# Shaping a nanobody against a GIY-YIG nuclease family protein

The target is a GIY-YIG nuclease family protein from *Jeotgalibacillus*, possibly a single domain of it. The binding site spans a helical surface and neighboring strands.

Target sequence: MERETDHYFYVLYCRDGSYYGGYTIDLDRRLEQHNAGTASKYTRTRRPVEMIHHEVFSTKREAMQAEYAFKKQTRRQKDRYLEERRECHASNSAKLSST

Starting nanobody: QVQLQESGGGLVQAGGSLRLSCAASGSTFSGRAMGWYRQAPGKEREFVAAIYAVRPPKYADSVKGRFTISRDNAKNTVYLQMNSLKPEDTAVYYCAVLSFYSEEATYWGQGTQVTVSS

Every structure and outcome here comes from computation, and none from experiment. Numbering runs sequentially along each chain, without an antibody scheme.

Initially, the nanobody's Arg32 forms a salt bridge with target Asp28, CDR2 gathers around target Glu50, and Phe100 of CDR3 lies against target Leu27, Asp28, Leu31 and Met51. Each round mutates the nanobody and is compared with the best design so far.

## Round 1: arginine in place of Tyr52

The calculation favors this CDR2 mutation, and it is kept. Both side chains only graze target Glu50, and the pose shifts. A positive charge may suit that acidic neighborhood, but the contacts do not explain the gain.

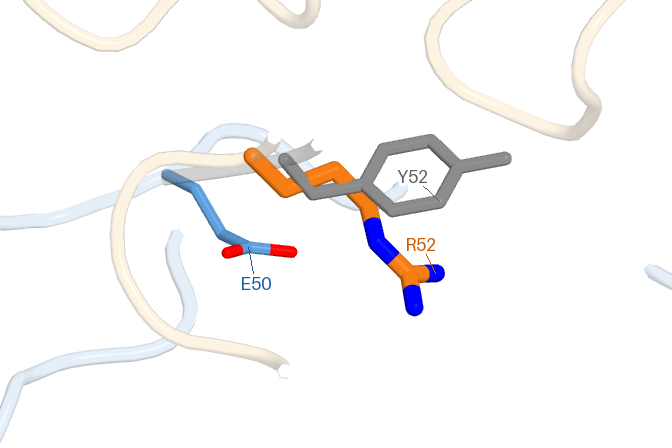
Arginine in place of Tyr52 near target Glu50, with old side chain gray, new one orange and target residues blue. These views use one predicted model apiece and draw its polar contacts as dashes; only those that persist from model to model count as bonds in the text.

## Round 2: isoleucine in place of Phe100

This mutation is strongly favored and carried forward. Phenylalanine touches target Leu27, Met51 and His54; in a shifted pose, isoleucine meets Leu27, Asp28, Leu31 and Met51. Its compact, branched shape probably fits this largely hydrophobic patch better. Nanobody Arg52 and Lys58 also gain hydrogen bonds to the target's tail.

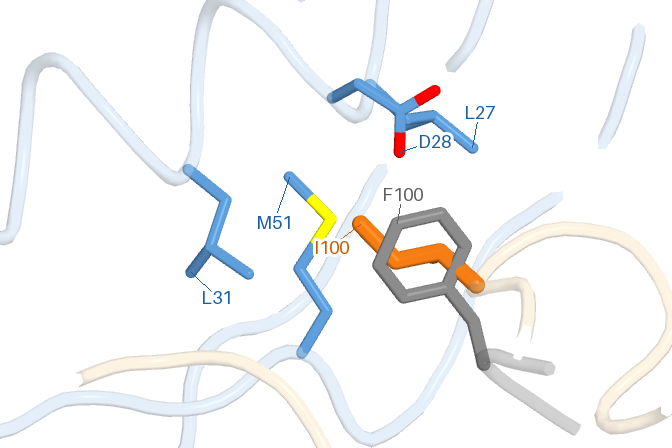
Isoleucine in place of Phe100 by target Leu27, Asp28, Leu31 and Met51, with the old binder overlaid on the new pose.

## Round 3: glutamine in place of Ala53

The calculation disfavors this CDR2 mutation, so alanine stays. Glutamine preserves the backbone hydrogen bond to target Glu50 and reaches Pro48. However, the pose shifts and the tail bonds from nanobody Arg52 and Lys58 disappear, suggesting that the extra bulk displaces the loop.

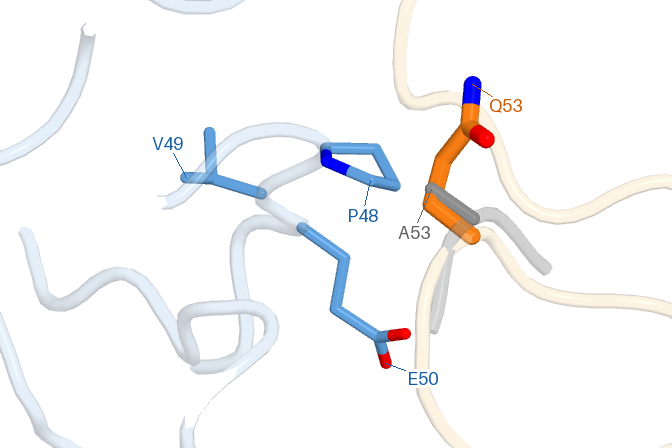
Glutamine in place of Ala53 beside target Pro48, Val49 and Glu50.

## Round 4: asparagine, tyrosine, phenylalanine and phenylalanine in place of Ala33, Arg52, Ala53 and Ile100

Together these are strongly disfavored and discarded. No reliable binding arrangement emerges, so new contacts cannot be read. The set reverses both earlier gains and enlarges two alanines, but blame cannot be assigned to any one mutation.

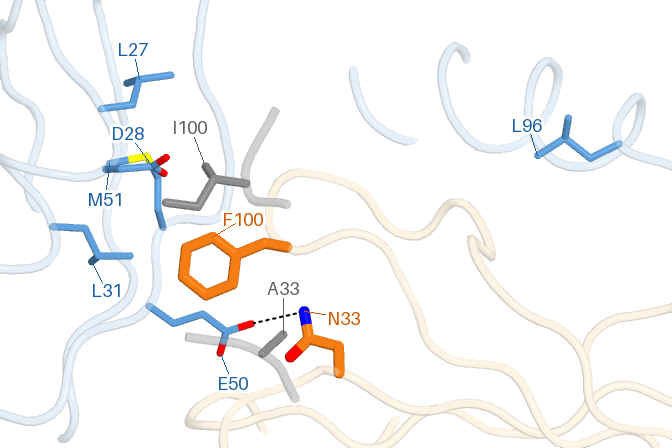
Phenylalanine in place of Ile100 and asparagine in place of Ala33, with target Leu27, Leu31, Glu50, Met51 and Leu96.

## Round 5: asparagine, tyrosine, lysine and methionine in place of Gly31, Arg32, Arg52 and Val54

This combination is also strongly disfavored and dropped, and its placement on the target is uncertain. It removes the arginine that pairs with target Asp28 and the valine nestled among target Tyr13, Cys14, Arg15, Val49 and Glu50. Either loss could matter, but neither is tested alone.

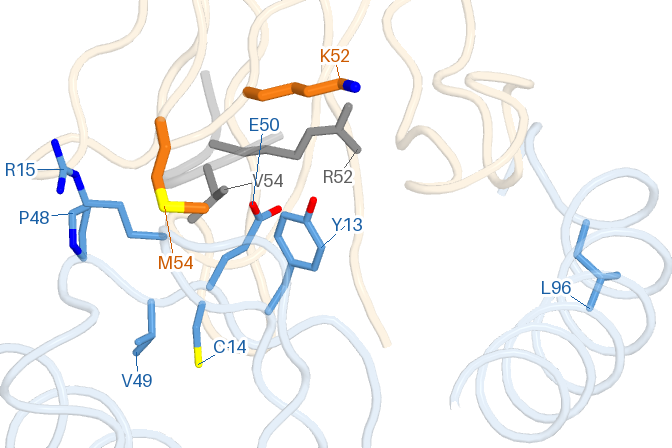
Methionine in place of Val54 and lysine in place of Arg52, with target Tyr13, Cys14, Val49, Glu50 and Leu96.

## Round 6: serine in place of Gly31

This CDR1 mutation is disfavored and set aside. Where glycine barely reaches the target, serine packs against its Leu31 and hydrogen-bonds to Asn35. Meanwhile, nanobody Ala53 loses its bond to target Glu50, and Lys58 its bond to target Ser98. In this setting, those losses may outweigh the local gain.

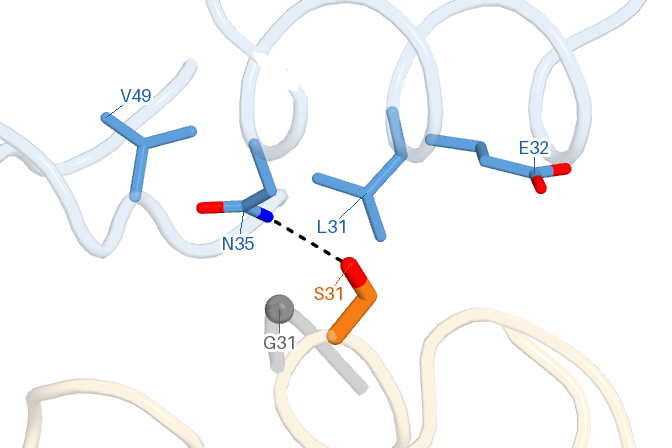
Serine in place of Gly31 near target Leu31, Glu32 and Asn35.

## Round 7: leucine in place of Glu103

The calculation disfavors this CDR3 mutation, and glutamate remains. Glutamate rests against target Ala94, Leu96 and Ser97, hydrogen-bonding to the serine. Leucine's side chain cannot make such bonds and finds no stable contact in the shifted pose, which plausibly weakens a hold on the tail that this arrangement uses.

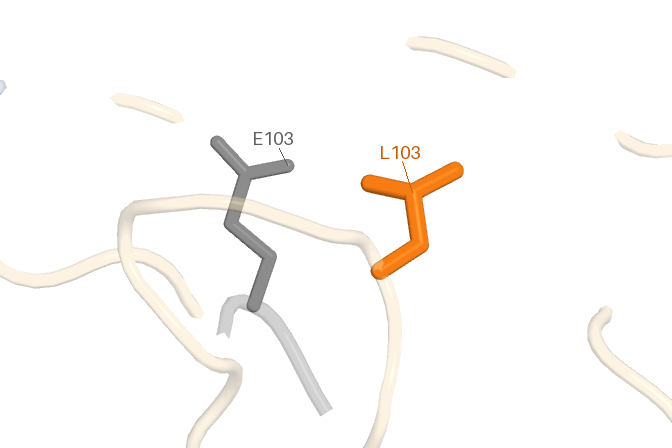
Leucine in place of Glu103, with the old binder overlaid on the new pose and no target residue close enough to draw.

## Round 8: asparagine in place of Ser102

The calculation is indifferent, and serine is retained. Neither polar residue contacts the target consistently from this CDR3 position. The tail bonds from nanobody Arg52 and Lys58 vanish at no evident cost, so their loss alone is a weak explanation for other results.

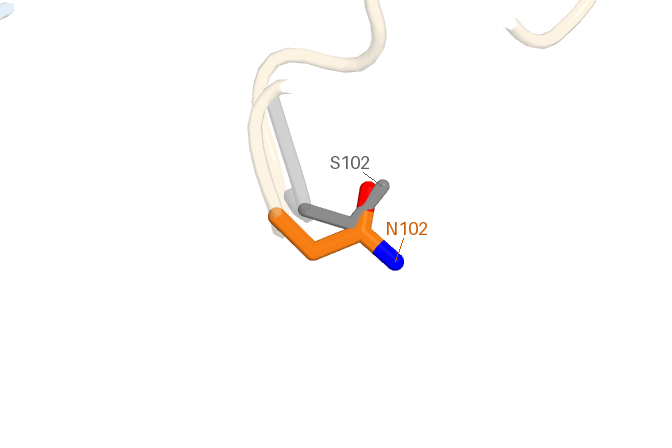
Asparagine in place of Ser102, with no target residue close enough to draw.

## Round 9: valine in place of Tyr101

This CDR3 mutation is disfavored and not kept. Tyrosine lies against target Tyr8 and Leu27 and hydrogen-bonds to the Leu27 backbone. Valine keeps only the Tyr8 contact, probably because it lacks both reach and a polar group.

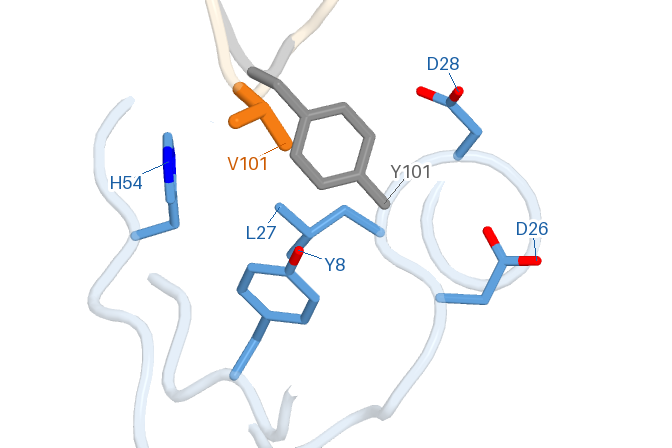
Valine in place of Tyr101 near target Tyr8, Leu27 and His54.

## Round 10: valine in place of Arg55

The calculation strongly disfavors this CDR2 mutation, so arginine stays. Valine retains packing on target Tyr13 and Glu50 and the backbone bond to Glu50, but loses the salt bridge and the Ile52 contact. As the pose shifts, nanobody Arg52 pairs with Glu50 instead, while Arg32 separates from target Asp28. Where the positive charge sits appears to matter.

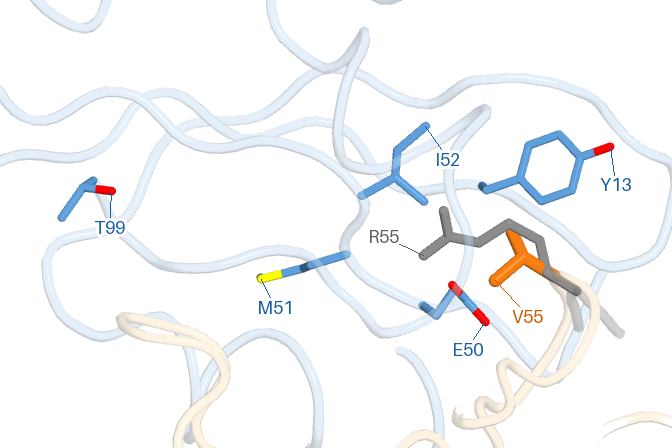
Valine in place of Arg55 beside target Tyr13, Glu50 and Ile52.

## Round 11: methionine in place of Ile100

Methionine is strongly disfavored and discarded. The pose shifts, and it touches only target Met51, giving up Leu27, Asp28 and Leu31. Hydrophobicity alone seems insufficient: a flexible, unbranched chain may fill this patch poorly.

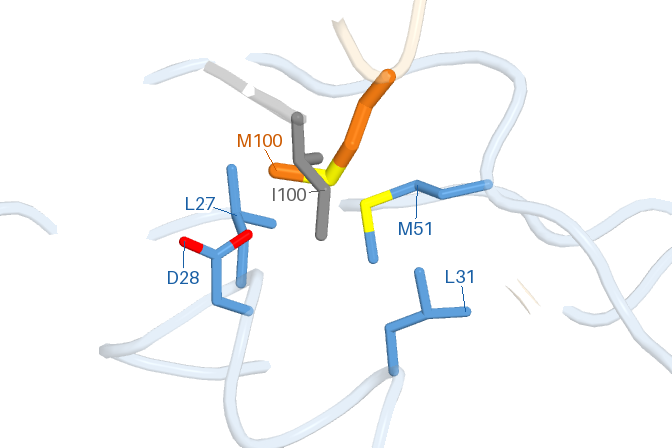
Methionine in place of Ile100 by target Leu27, Asp28, Leu31 and Met51.

## Round 12: valine in place of Ile100

Valine is neither favored nor disfavored, and isoleucine is retained. The shorter residue keeps target Leu27 and Asp28 but loses Leu31 and Met51. Branching next to the backbone, which it shares with isoleucine, may preserve enough of the fit here.

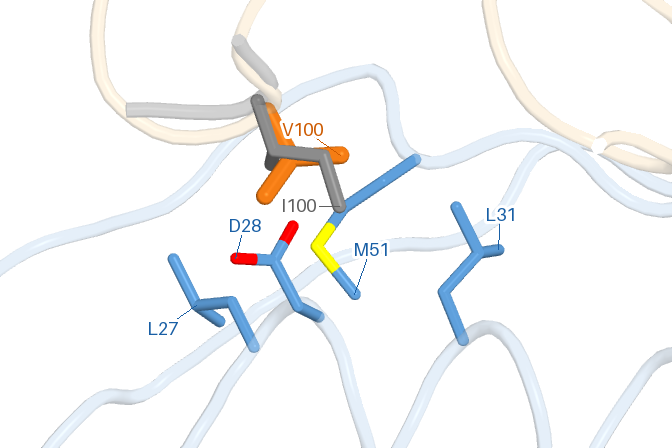
Valine in place of Ile100 by target Leu27, Asp28, Leu31 and Met51.

## Round 13: serine, glycine, aspartate and leucine in place of Gly31, Ser99, Tyr101 and Glu103

The calculation favors this set, which becomes the best design so far. In a shifted pose, Asp101 lies along target Met51 through His54, whereas tyrosine met Tyr8 and Leu27. It hydrogen-bonds to the backbone of His53 and His54 and to the His54 side chain, a role well suited to a carboxylate.

Nanobody Ser31 again engages target Leu31 and Asn35. Position 99 has no stable contact before or after, and Leu103 gives up glutamate's hold on the tail. Ser31 and Leu103 were each disfavored alone, so context matters. Aspartate's bonds offer a plausible explanation, but its contribution is not isolated.

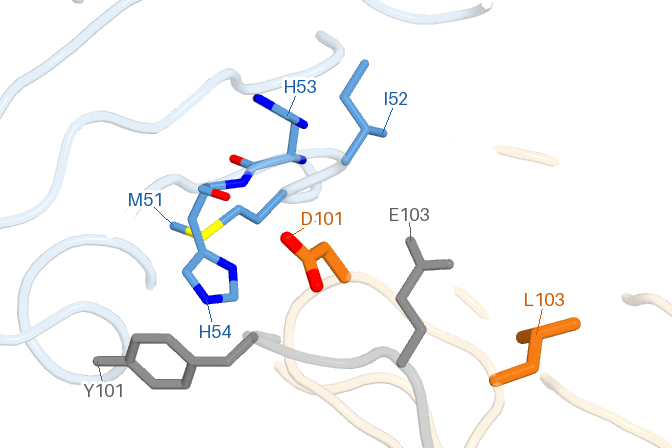
Aspartate in place of Tyr101 and leucine in place of Glu103, with target Met51 through His54 and the old binder overlaid on the new pose.

## Round 14: proline in place of Ala33

This CDR1 mutation is favored and kept. Neither residue holds a steady contact with the target, although nanobody Val54 regains its contact with target Arg15. Proline may stiffen the loop, but the contacts leave the cause open.

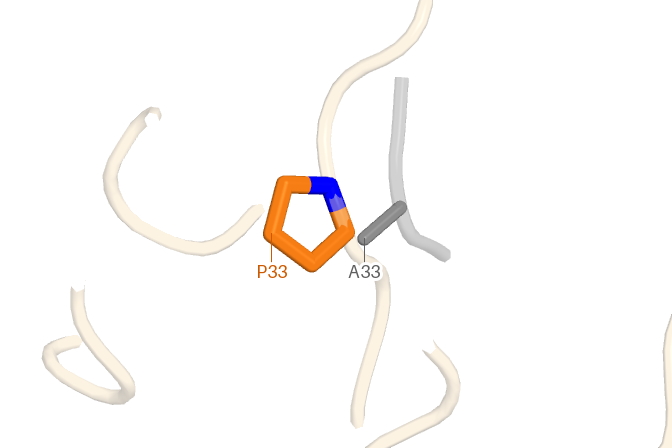
Proline in place of Ala33, with no target residue close enough to draw.

## Round 15: glycine in place of Ser31

The calculation disfavors this reversion, so serine stays. Serine now packs on target Leu31 and hydrogen-bonds to Glu32 and Asn35, whereas glycine only brushes Leu31 and Asn35. Compared with round 6, this suggests that serine pays off only when the surrounding loops accommodate it.

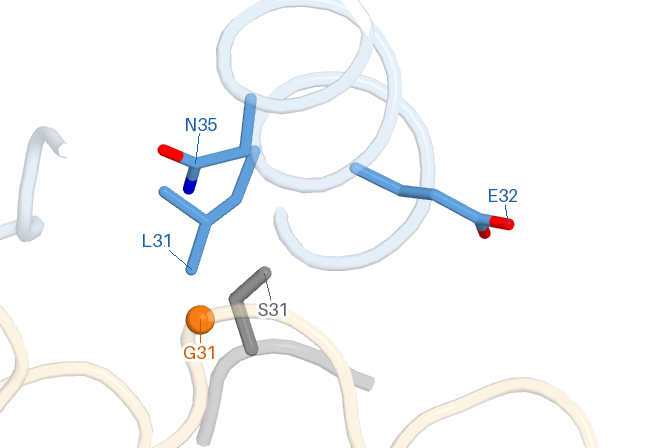
Glycine in place of Ser31 near target Leu31, Glu32 and Asn35.

## Round 16: valine in place of Ile100

This time valine is disfavored, and isoleucine remains. Valine keeps target Leu27 and Met51 but loses Asp28 and Leu31. The shortening tolerated in round 12 seems to matter in the new pose, perhaps because valine cannot span the patch.

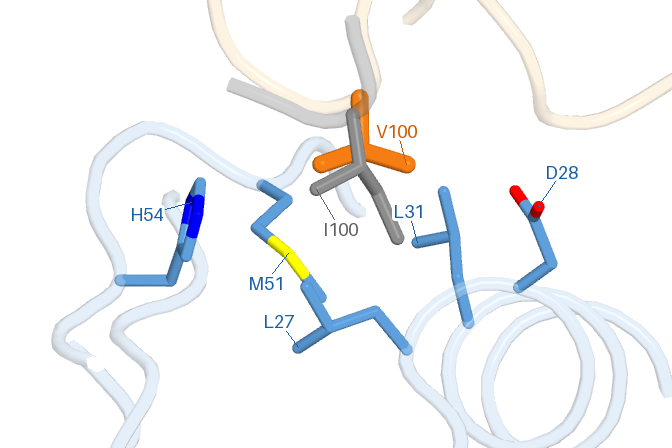
Valine in place of Ile100 by target Leu27, Asp28, Leu31, Met51 and His54.

## Round 17: aspartate in place of Tyr59

The calculation shows no preference, and tyrosine is kept. Neither residue makes a lasting target contact from this CDR2 position, which probably explains why so different a side chain is tolerated.

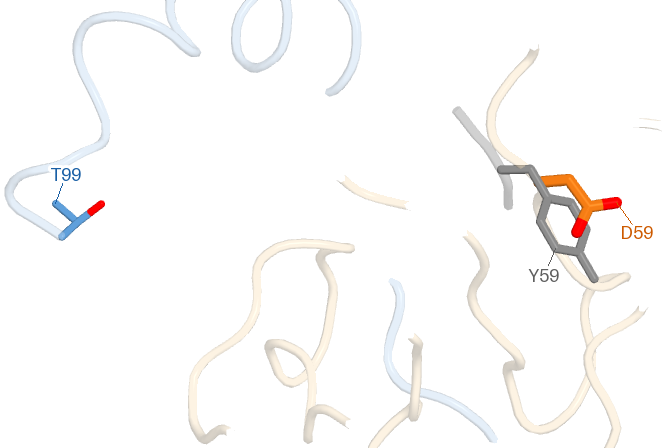
Aspartate in place of Tyr59, with target Thr99.

## The resulting design and what the target wants

The best design overall comes from round 14 and carries Ser31, Pro33, Arg52, Gly99, Ile100, Asp101 and Leu103. It is strongly favored over the start, and its interface is predicted with confidence.

Final nanobody: QVQLQESGGGLVQAGGSLRLSCAASGSTFSSRPMGWYRQAPGKEREFVAAIRAVRPPKYADSVKGRFTISRDNAKNTVYLQMNSLKPEDTAVYYCAVLGIDSLEATYWGQGTQVTVSS

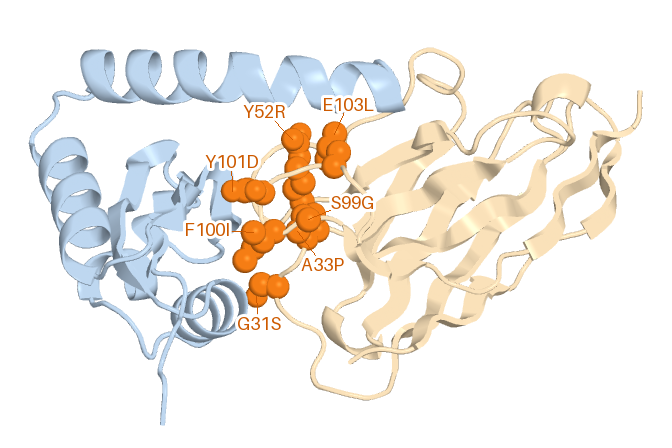
The final complex, with the target pale blue, the nanobody pale orange and side chains that differ from the start as orange spheres.

The predictions favor a branched aliphatic residue at nanobody position 100, preferably isoleucine, against target Leu27, Leu31 and Met51. They also favor Arg55 paired with target Glu50. Nanobody Arg32, opposite target Asp28, and Val54, beside target Tyr13 and Cys14, persist from the start, though neither is mutated alone.

In the final pose, small polar residues complete the modelled interface: Ser31 bonds to target Glu32 and Asn35, and Asp101 to target His53 and His54. Arg52 and Pro33 are favored without a clear direct role, while positions 59 and 102 tolerate the mutations tried.

The predictions argue against phenylalanine or methionine at 100, valine at 55 or 101, and glutamine at 53. The final design makes no steady contact with the target's tail, so the calculation appears to reward a close fit to the helix and strands above reaching for that flexible-looking end.